Mutating a minibinder against an acyl-CoA thioesterase

The surface covered by the binder combined a helix, an exposed β-strand edge and the loops around them. It belonged to an acyl-CoA thioesterase from an Acidobacteriota bacterium, and the sequence shown may be just one domain of that protein. All structures here were modeled, so every effect on binding is a prediction rather than a measurement.

Target sequence: MENQSKKNKVAEQTETLNQKPKVHSDAAIRITMMPRDTNAHGTVFGGVVLSYIDVAGGVEAVRHTHHDRFVTVAMREIVFLEPVFIGDLVSFYAKTVKVGKTSITVKVIVEAERFGNHGQTVRVTEADVTYVAINQYREKVKIGE

Starting binder: MDFEDLEMRFVLPMDPDDGLRLFLELASIFVEMAEENPGYDRVRMGWEPDDKGNAHFSVKFEKKD

A model of the two together, with the target as the first chain:
């Protein structure tokens, strides 16, 4: 039973791996930007992009450490490379780059797939975000405790 | 001062929640300013606390080559 299905899966995966570009395995957030988030010229406000970066990094922090509560304390090396337009499919990729006793730093990479230009993906923003673990009283605690 | 080599750093007494909120507003303002000025390629920003209750902010407008 499994041998026949296994052969088909291997062949398909081999062809896909060789032919399709991949940047990251899974996005923490993938959304289409709404008109409410844009200025009169149809570009997304920088603060809106940063708010999604903060959420995406927070998702990674929780998943990596299994600690439920964090507060954002710093954002470093934030680079706005390209505008984000209304209708773009925007993906936020987050990975942990440093874990301390009470803190975790997550790198977030933001890519947009332009509406109407299928397959064109551009890097629009990148950032390092640092979170500190807290308890329910918002007091700093060790991660995992 | 023109935007070709503008870099700004400033320090304000505020807790992290207020610092983050201000930073989001600054990003909206400065990114839009760069978009309206075709001589600039990108905006580089940072925000972090110090151990004295202050928030440190940085903004650099980087021009096209």

The 65-residue binder laid its first helix across the target's F45, G46, G47 and L50 and the nearby M75, I78 and F80. Its second strand paired with the target's strand edge through backbone hydrogen bonds. Each variant carried one mutation in the binder and was compared with the running best, initially the starting design.

1. E35->S ranked worse than the starting design. In the binder's first helix, the glutamate had rested against the target's T43 and hydrogen-bonded to it. Serine kept no steady contact with the target, probably because it was too short to span the gap. Small gains elsewhere did not compensate, and E35 stayed.

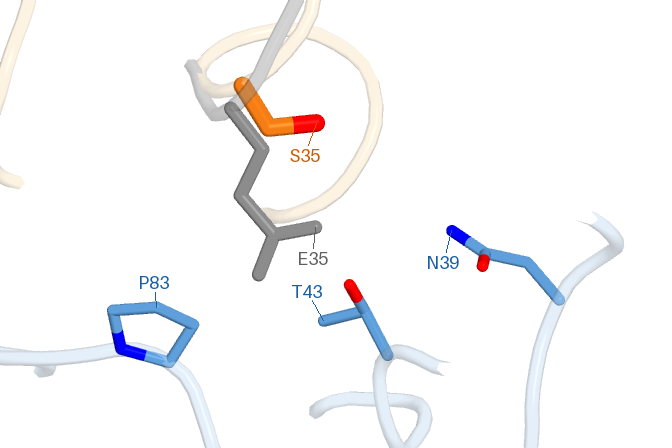
E35->S near the target's N39, T43 and P83, with the old side chain gray, the new one orange and target residues blue. Only one of the repeated predictions is pictured each time, with dashes for its possible hydrogen bonds; some don't hold up in repeat predictions, and the text doesn't count them.

2. S28->D came out ahead in the prediction and became the running best. Like serine, the aspartate on the first helix touched the target's F45 and hydrogen-bonded to the backbone of G47. The binder's L24 also reached target G47, and its E35 reached target P83. Backbone NH groups at the start of a helix often favor a carboxylate partner, which may explain the gain.

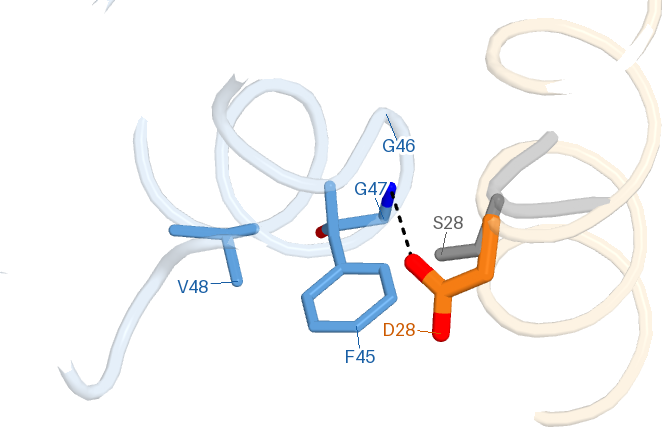
S28->D beside the target's F45, G46, G47 and V48.

3. F23->W was predicted to weaken binding greatly and was dropped. From the first helix, phenylalanine had met the target's hydrophobic L50, M75 and I78. Tryptophan kept L50 and I78 but lost M75, while the binder's L20 and V43 lost contact with target M75 and F80, respectively. The larger ring probably crowded the site and disturbed the packing around it.

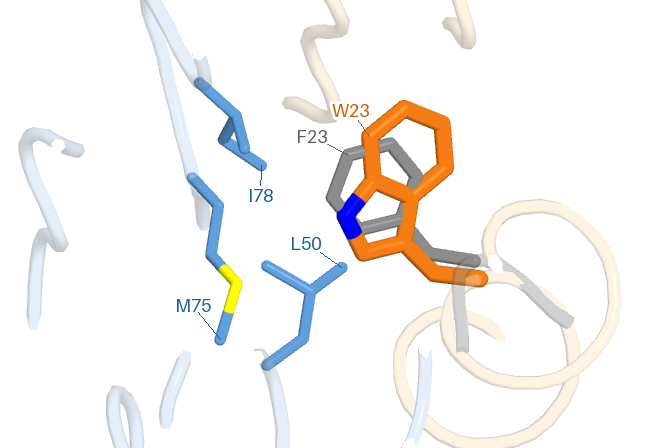
F23->W with the target's L50, M75 and I78.

4. W47->A scored far below the running best. This tryptophan, on the binder's second strand, had covered the target's T72, V73, A74 and M75. Alanine preserved only the backbone hydrogen bond to M75, and the binder's F23 also came away from target L50 and M75. Strand pairing alone apparently could not replace the surface buried by the ring, so W47 was retained.

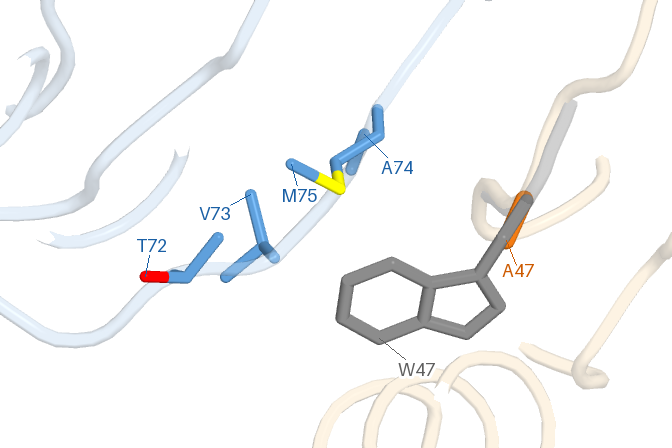
W47->A along the target's T72, V73, A74 and M75.

5. V43->Q made binding less likely, by the model. Glutamine maintained the second strand's backbone hydrogen bond to the target's F80 but lost valine's packing against that residue. Contacts with target N39, V79 and P83 also disappeared. A flexible polar side chain was probably a poorer neighbor for the aromatic ring than a branched hydrophobic one, and valine remained.

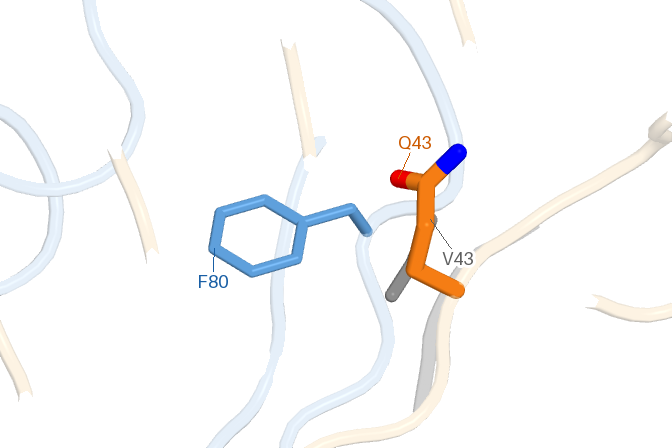
V43->Q next to the target's F80.

6. L24->P fell far behind in the prediction and was discarded. Leucine had rested against the target's G47 and L50, but the model could not place the proline variant with confidence, so its contacts could not be interpreted. Proline lacks the backbone NH needed for helical hydrogen bonding, and it may have distorted the binder's first helix.

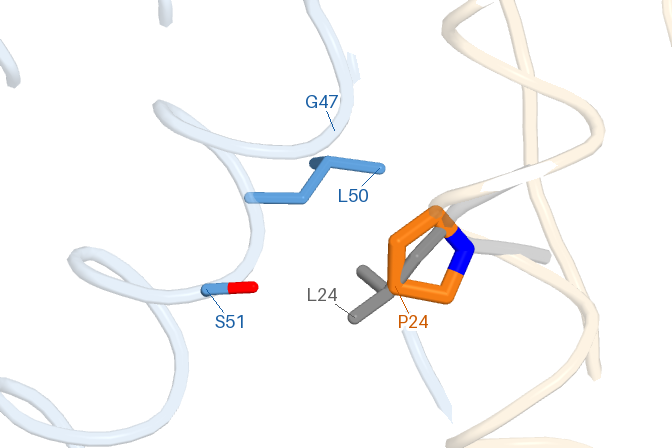
L24->P with the target's G47, L50 and S51.

7. E35->D ranked worse, leaving the running best unchanged. The binder's glutamate had hydrogen-bonded to the target's T43 and lain against both T43 and P83, whereas aspartate only grazed them. The charge was the same and the side chain one methylene shorter. Together with the serine result, this suggested that the position needed reach.

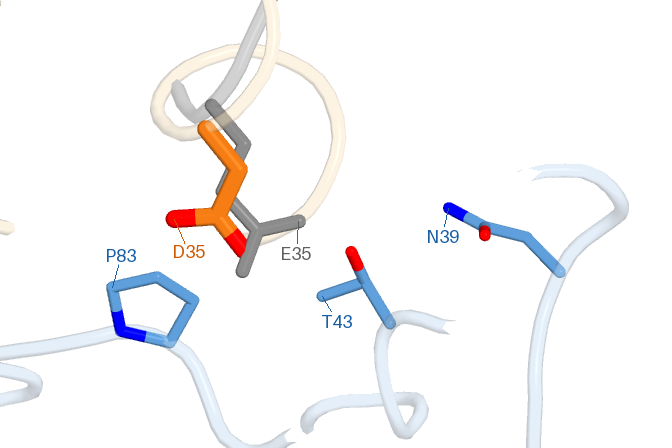
E35->D near the target's N39, T43 and P83.

8. R42->I was much less likely to bind, by the model, and was not kept. On the second strand, arginine had lain along the target's V79 and L81; isoleucine touched F80 instead. The pose also shifted, drawing the binder's A27 and V31 away from target G46 and A27 away from target L50. Arginine's long side chain may have helped position the whole binder in a way that the short, branched isoleucine could not.

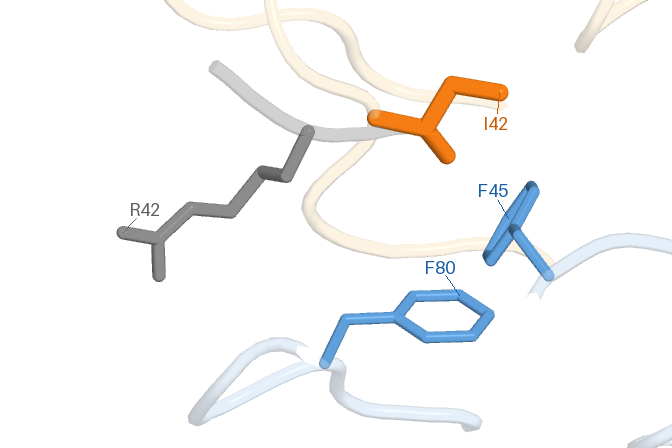
R42->I with the target's F45 and F80, the old binder overlaid on the new pose.

9. E35->F was predicted to strengthen binding and joined D28 in the running best. Phenylalanine gave up the hydrogen bond to the target's T43 and settled against F80, L81, E82 and P83. The binder's E32 gained a hydrogen bond to target N39, while its R44 lost a salt bridge to target E77. Burying a nonpolar ring against this strand end and loop probably outweighed the lost polar interactions.

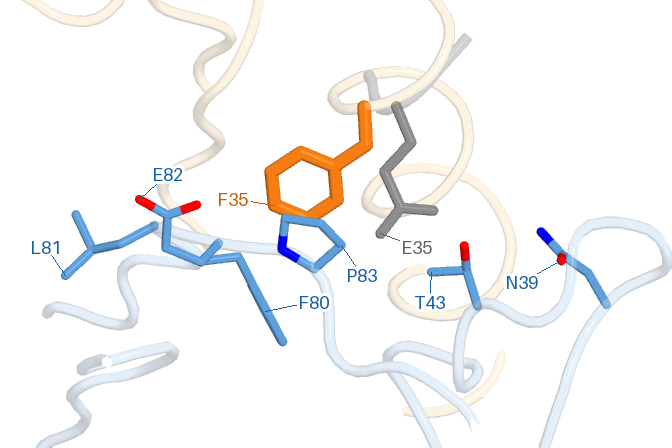
E35->F among the target's N39, T43, F80, L81, E82 and P83.

10. F35->H scored below the new running best. Of the target stretch from F80 to P83 that phenylalanine had covered, histidine reached only P83. The binder's V43 lost contact with target F80, and its K64 lost a salt bridge to target E82, although the R44 bridge returned. The smaller, more polar ring appeared to fill the site less well, and F35 was kept.

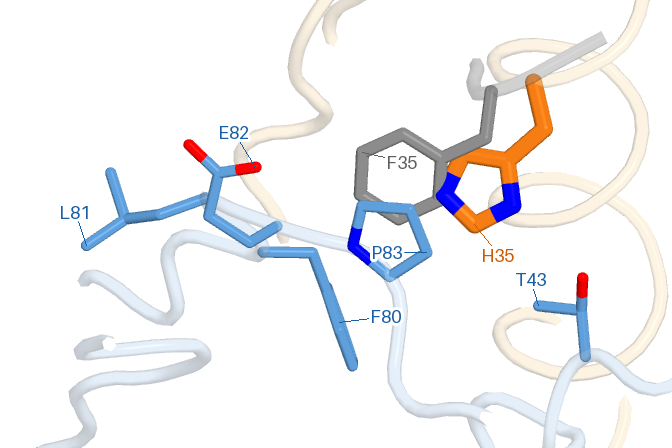
F35->H with the target's T43, F80, L81, E82 and P83.

11. D28->E came out far behind in the prediction, so aspartate stayed. Glutamate still touched the target's F45 but no longer hydrogen-bonded to the backbone of G47. Both of the shorter residues, serine and aspartate, had made that bond. The extra methylene probably carried the carboxylate past its partner, showing why charge alone was a poor guide here.

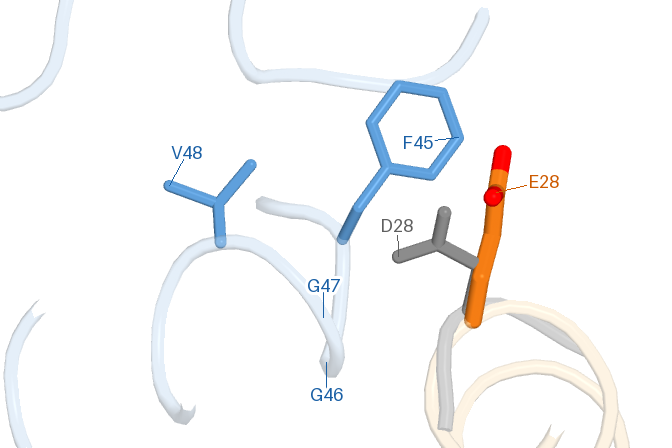
D28->E beside the target's F45, G46, G47 and V48.

12. K64->E ranked about level with the running best and was not adopted. From a loop at the binder's C-terminus, lysine had formed a hydrogen bond to the target's L81 backbone and a salt bridge to E82. Glutamate made no lasting contact. That even a charge reversal mattered so little suggested that these interactions were peripheral, perhaps because water competed for them.

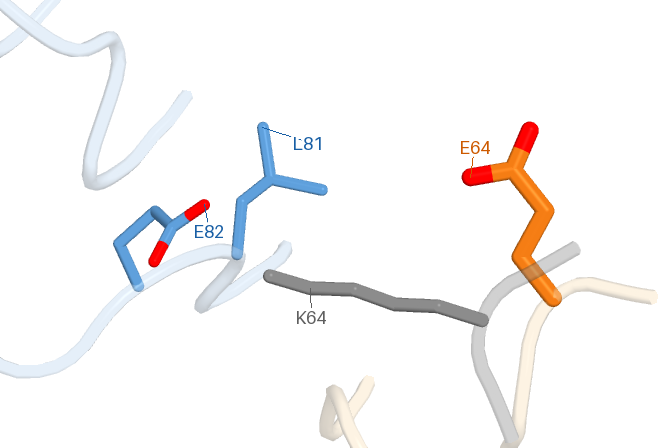
K64->E near the target's L81 and E82.

13. L24->F left predicted binding essentially unchanged, and leucine was retained. Phenylalanine preserved the contacts with the target's G47 and L50 and added S51. Elsewhere, the binder's R44 regained its salt bridge while its P16 lost contact with target V73. This helix position seemed to have room for a larger hydrophobic residue without benefiting from it.

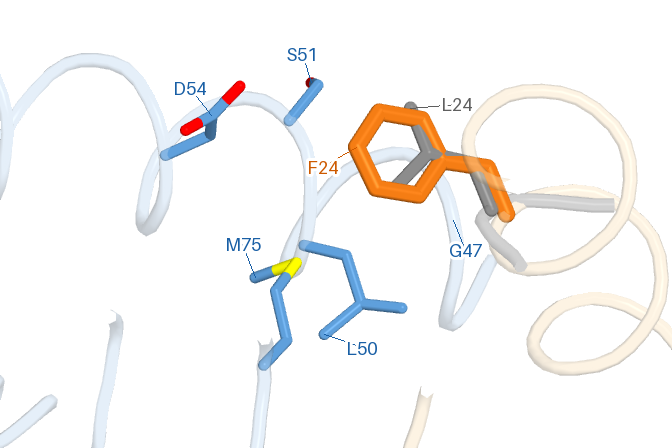
L24->F with the target's G47, L50, S51, D54 and M75.

14. F35->Y was predicted to weaken binding and was set aside. Tyrosine made a new hydrogen bond to the backbone of the target's E82 and still lay against E82 and P83, but it lost phenylalanine's contacts with F80 and L81. Accommodating the hydroxyl may have pulled the ring off that hydrophobic surface. As with histidine, added polarity offered no advantage over the plain ring.

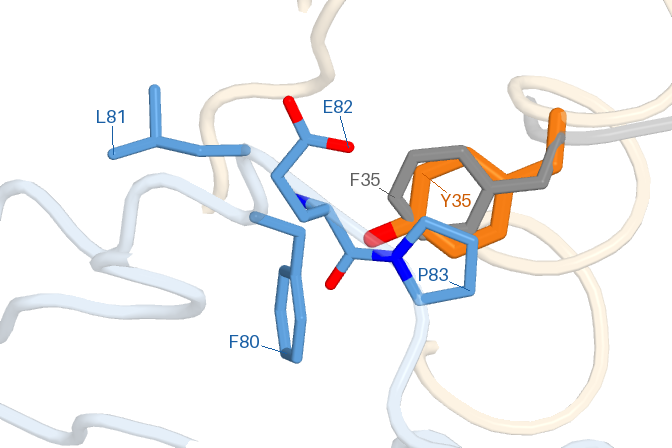
F35->Y with the target's F80, L81, E82 and P83.

15. F23->L ranked better and was carried forward with D28 and F35. Leucine touched the target's L50, M75 and I78, just as phenylalanine had. The binder's A27 gained contact with target F80 and its M45 with target I78, while its L20 left target M75. Given the tryptophan result, a likely explanation was that a smaller hydrophobic residue let the binder settle more closely.

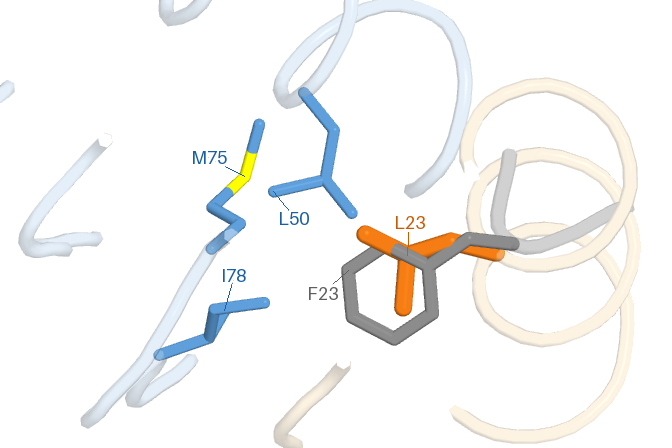
F23->L against the target's L50, M75 and I78.

16. V43->I scored about the same as the running best, which kept its valine. Both residues made the backbone hydrogen bond to the target's F80 and rested against that residue. Unlike glutamine, isoleucine shared valine's hydrophobic, β-branched character, which probably made the two interchangeable on this strand.

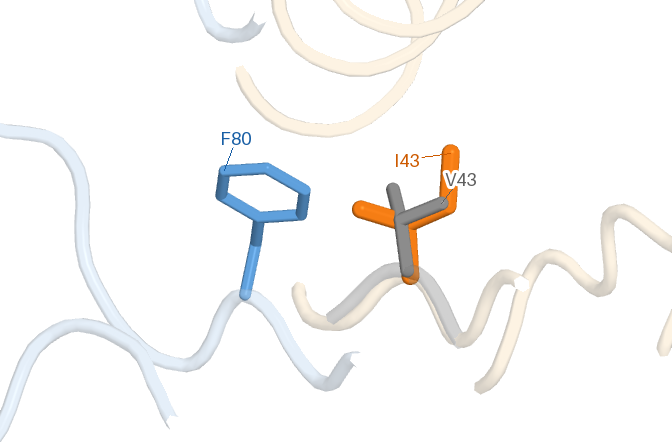
V43->I next to the target's F80.

17. D17->E was neither more nor less likely to bind, by the model, and was not taken up. Near the start of the binder's first helix, aspartate had formed a salt bridge with the target's R138. Glutamate found no consistent partner. Like the K64 bridge, this outlying charge pair appeared to contribute little.

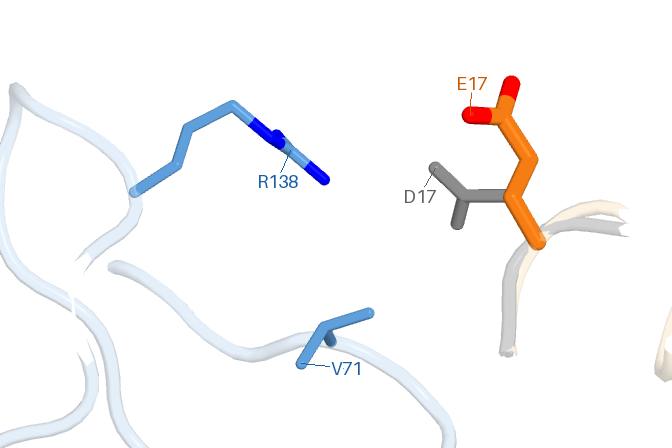
D17->E near the target's V71 and R138.

18. D41->H made no appreciable difference to the ranking, and aspartate remained. At this position on the binder's second strand, both residues only brushed the target's F80 and L81. With so little contact before or after, the change in charge and shape probably had little to act on.

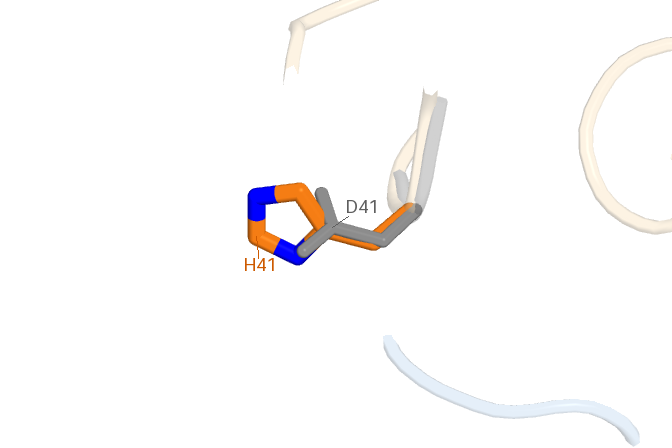
D41->H, with no target residue close enough to be drawn.

The best design overall was variant 15, combining S28->D, E35->F and F23->L. It ranked far better than the starting design, and its interface was predicted with confidence.

Final binder: MDFEDLEMRFVLPMDPDDGLRLLLELADIFVEMAFENPGYDRVRMGWEPDDKGNAHFSVKFEKKD

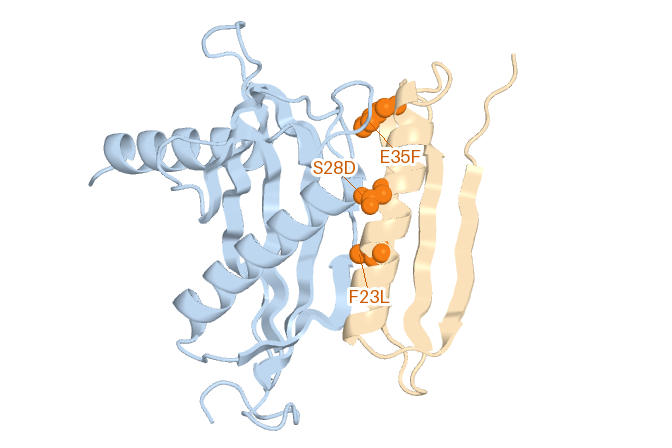
The whole final complex, with the target pale blue, the binder pale orange and the side chains that differ from the start as orange spheres.

The predictions favored a binder that paired with the target's strand edge and fitted closely over the hydrophobic surface beside it. Binder residues 43, 45 and 47 made the backbone hydrogen bonds to target F80, I78 and M75, but side chains mattered as well. The model preferred tryptophan at 47 to cover target T72 through M75, valine or isoleucine at 43 against F80, and the long arginine at 42 alongside L81.

On the binder's helix, the predictions favored leucine at 23 for the target's L50, M75 and I78, and either leucine or phenylalanine at 24. Position 28 did best with aspartate, whose short side chain could bond to the target's G47 backbone. Position 35 did best with phenylalanine, spread across target F80 through P83.

The changes to avoid, by these predictions, were extra bulk at 23, proline at 24, extra length at 28, and short side chains or more polar rings at 35. On the strand, they were isoleucine at 42, glutamine at 43 and removal of the ring at 47. The mutations tried at 17, 41 and 64 had little predicted effect, suggesting that fit in the center of this interface mattered more than charge at its rim.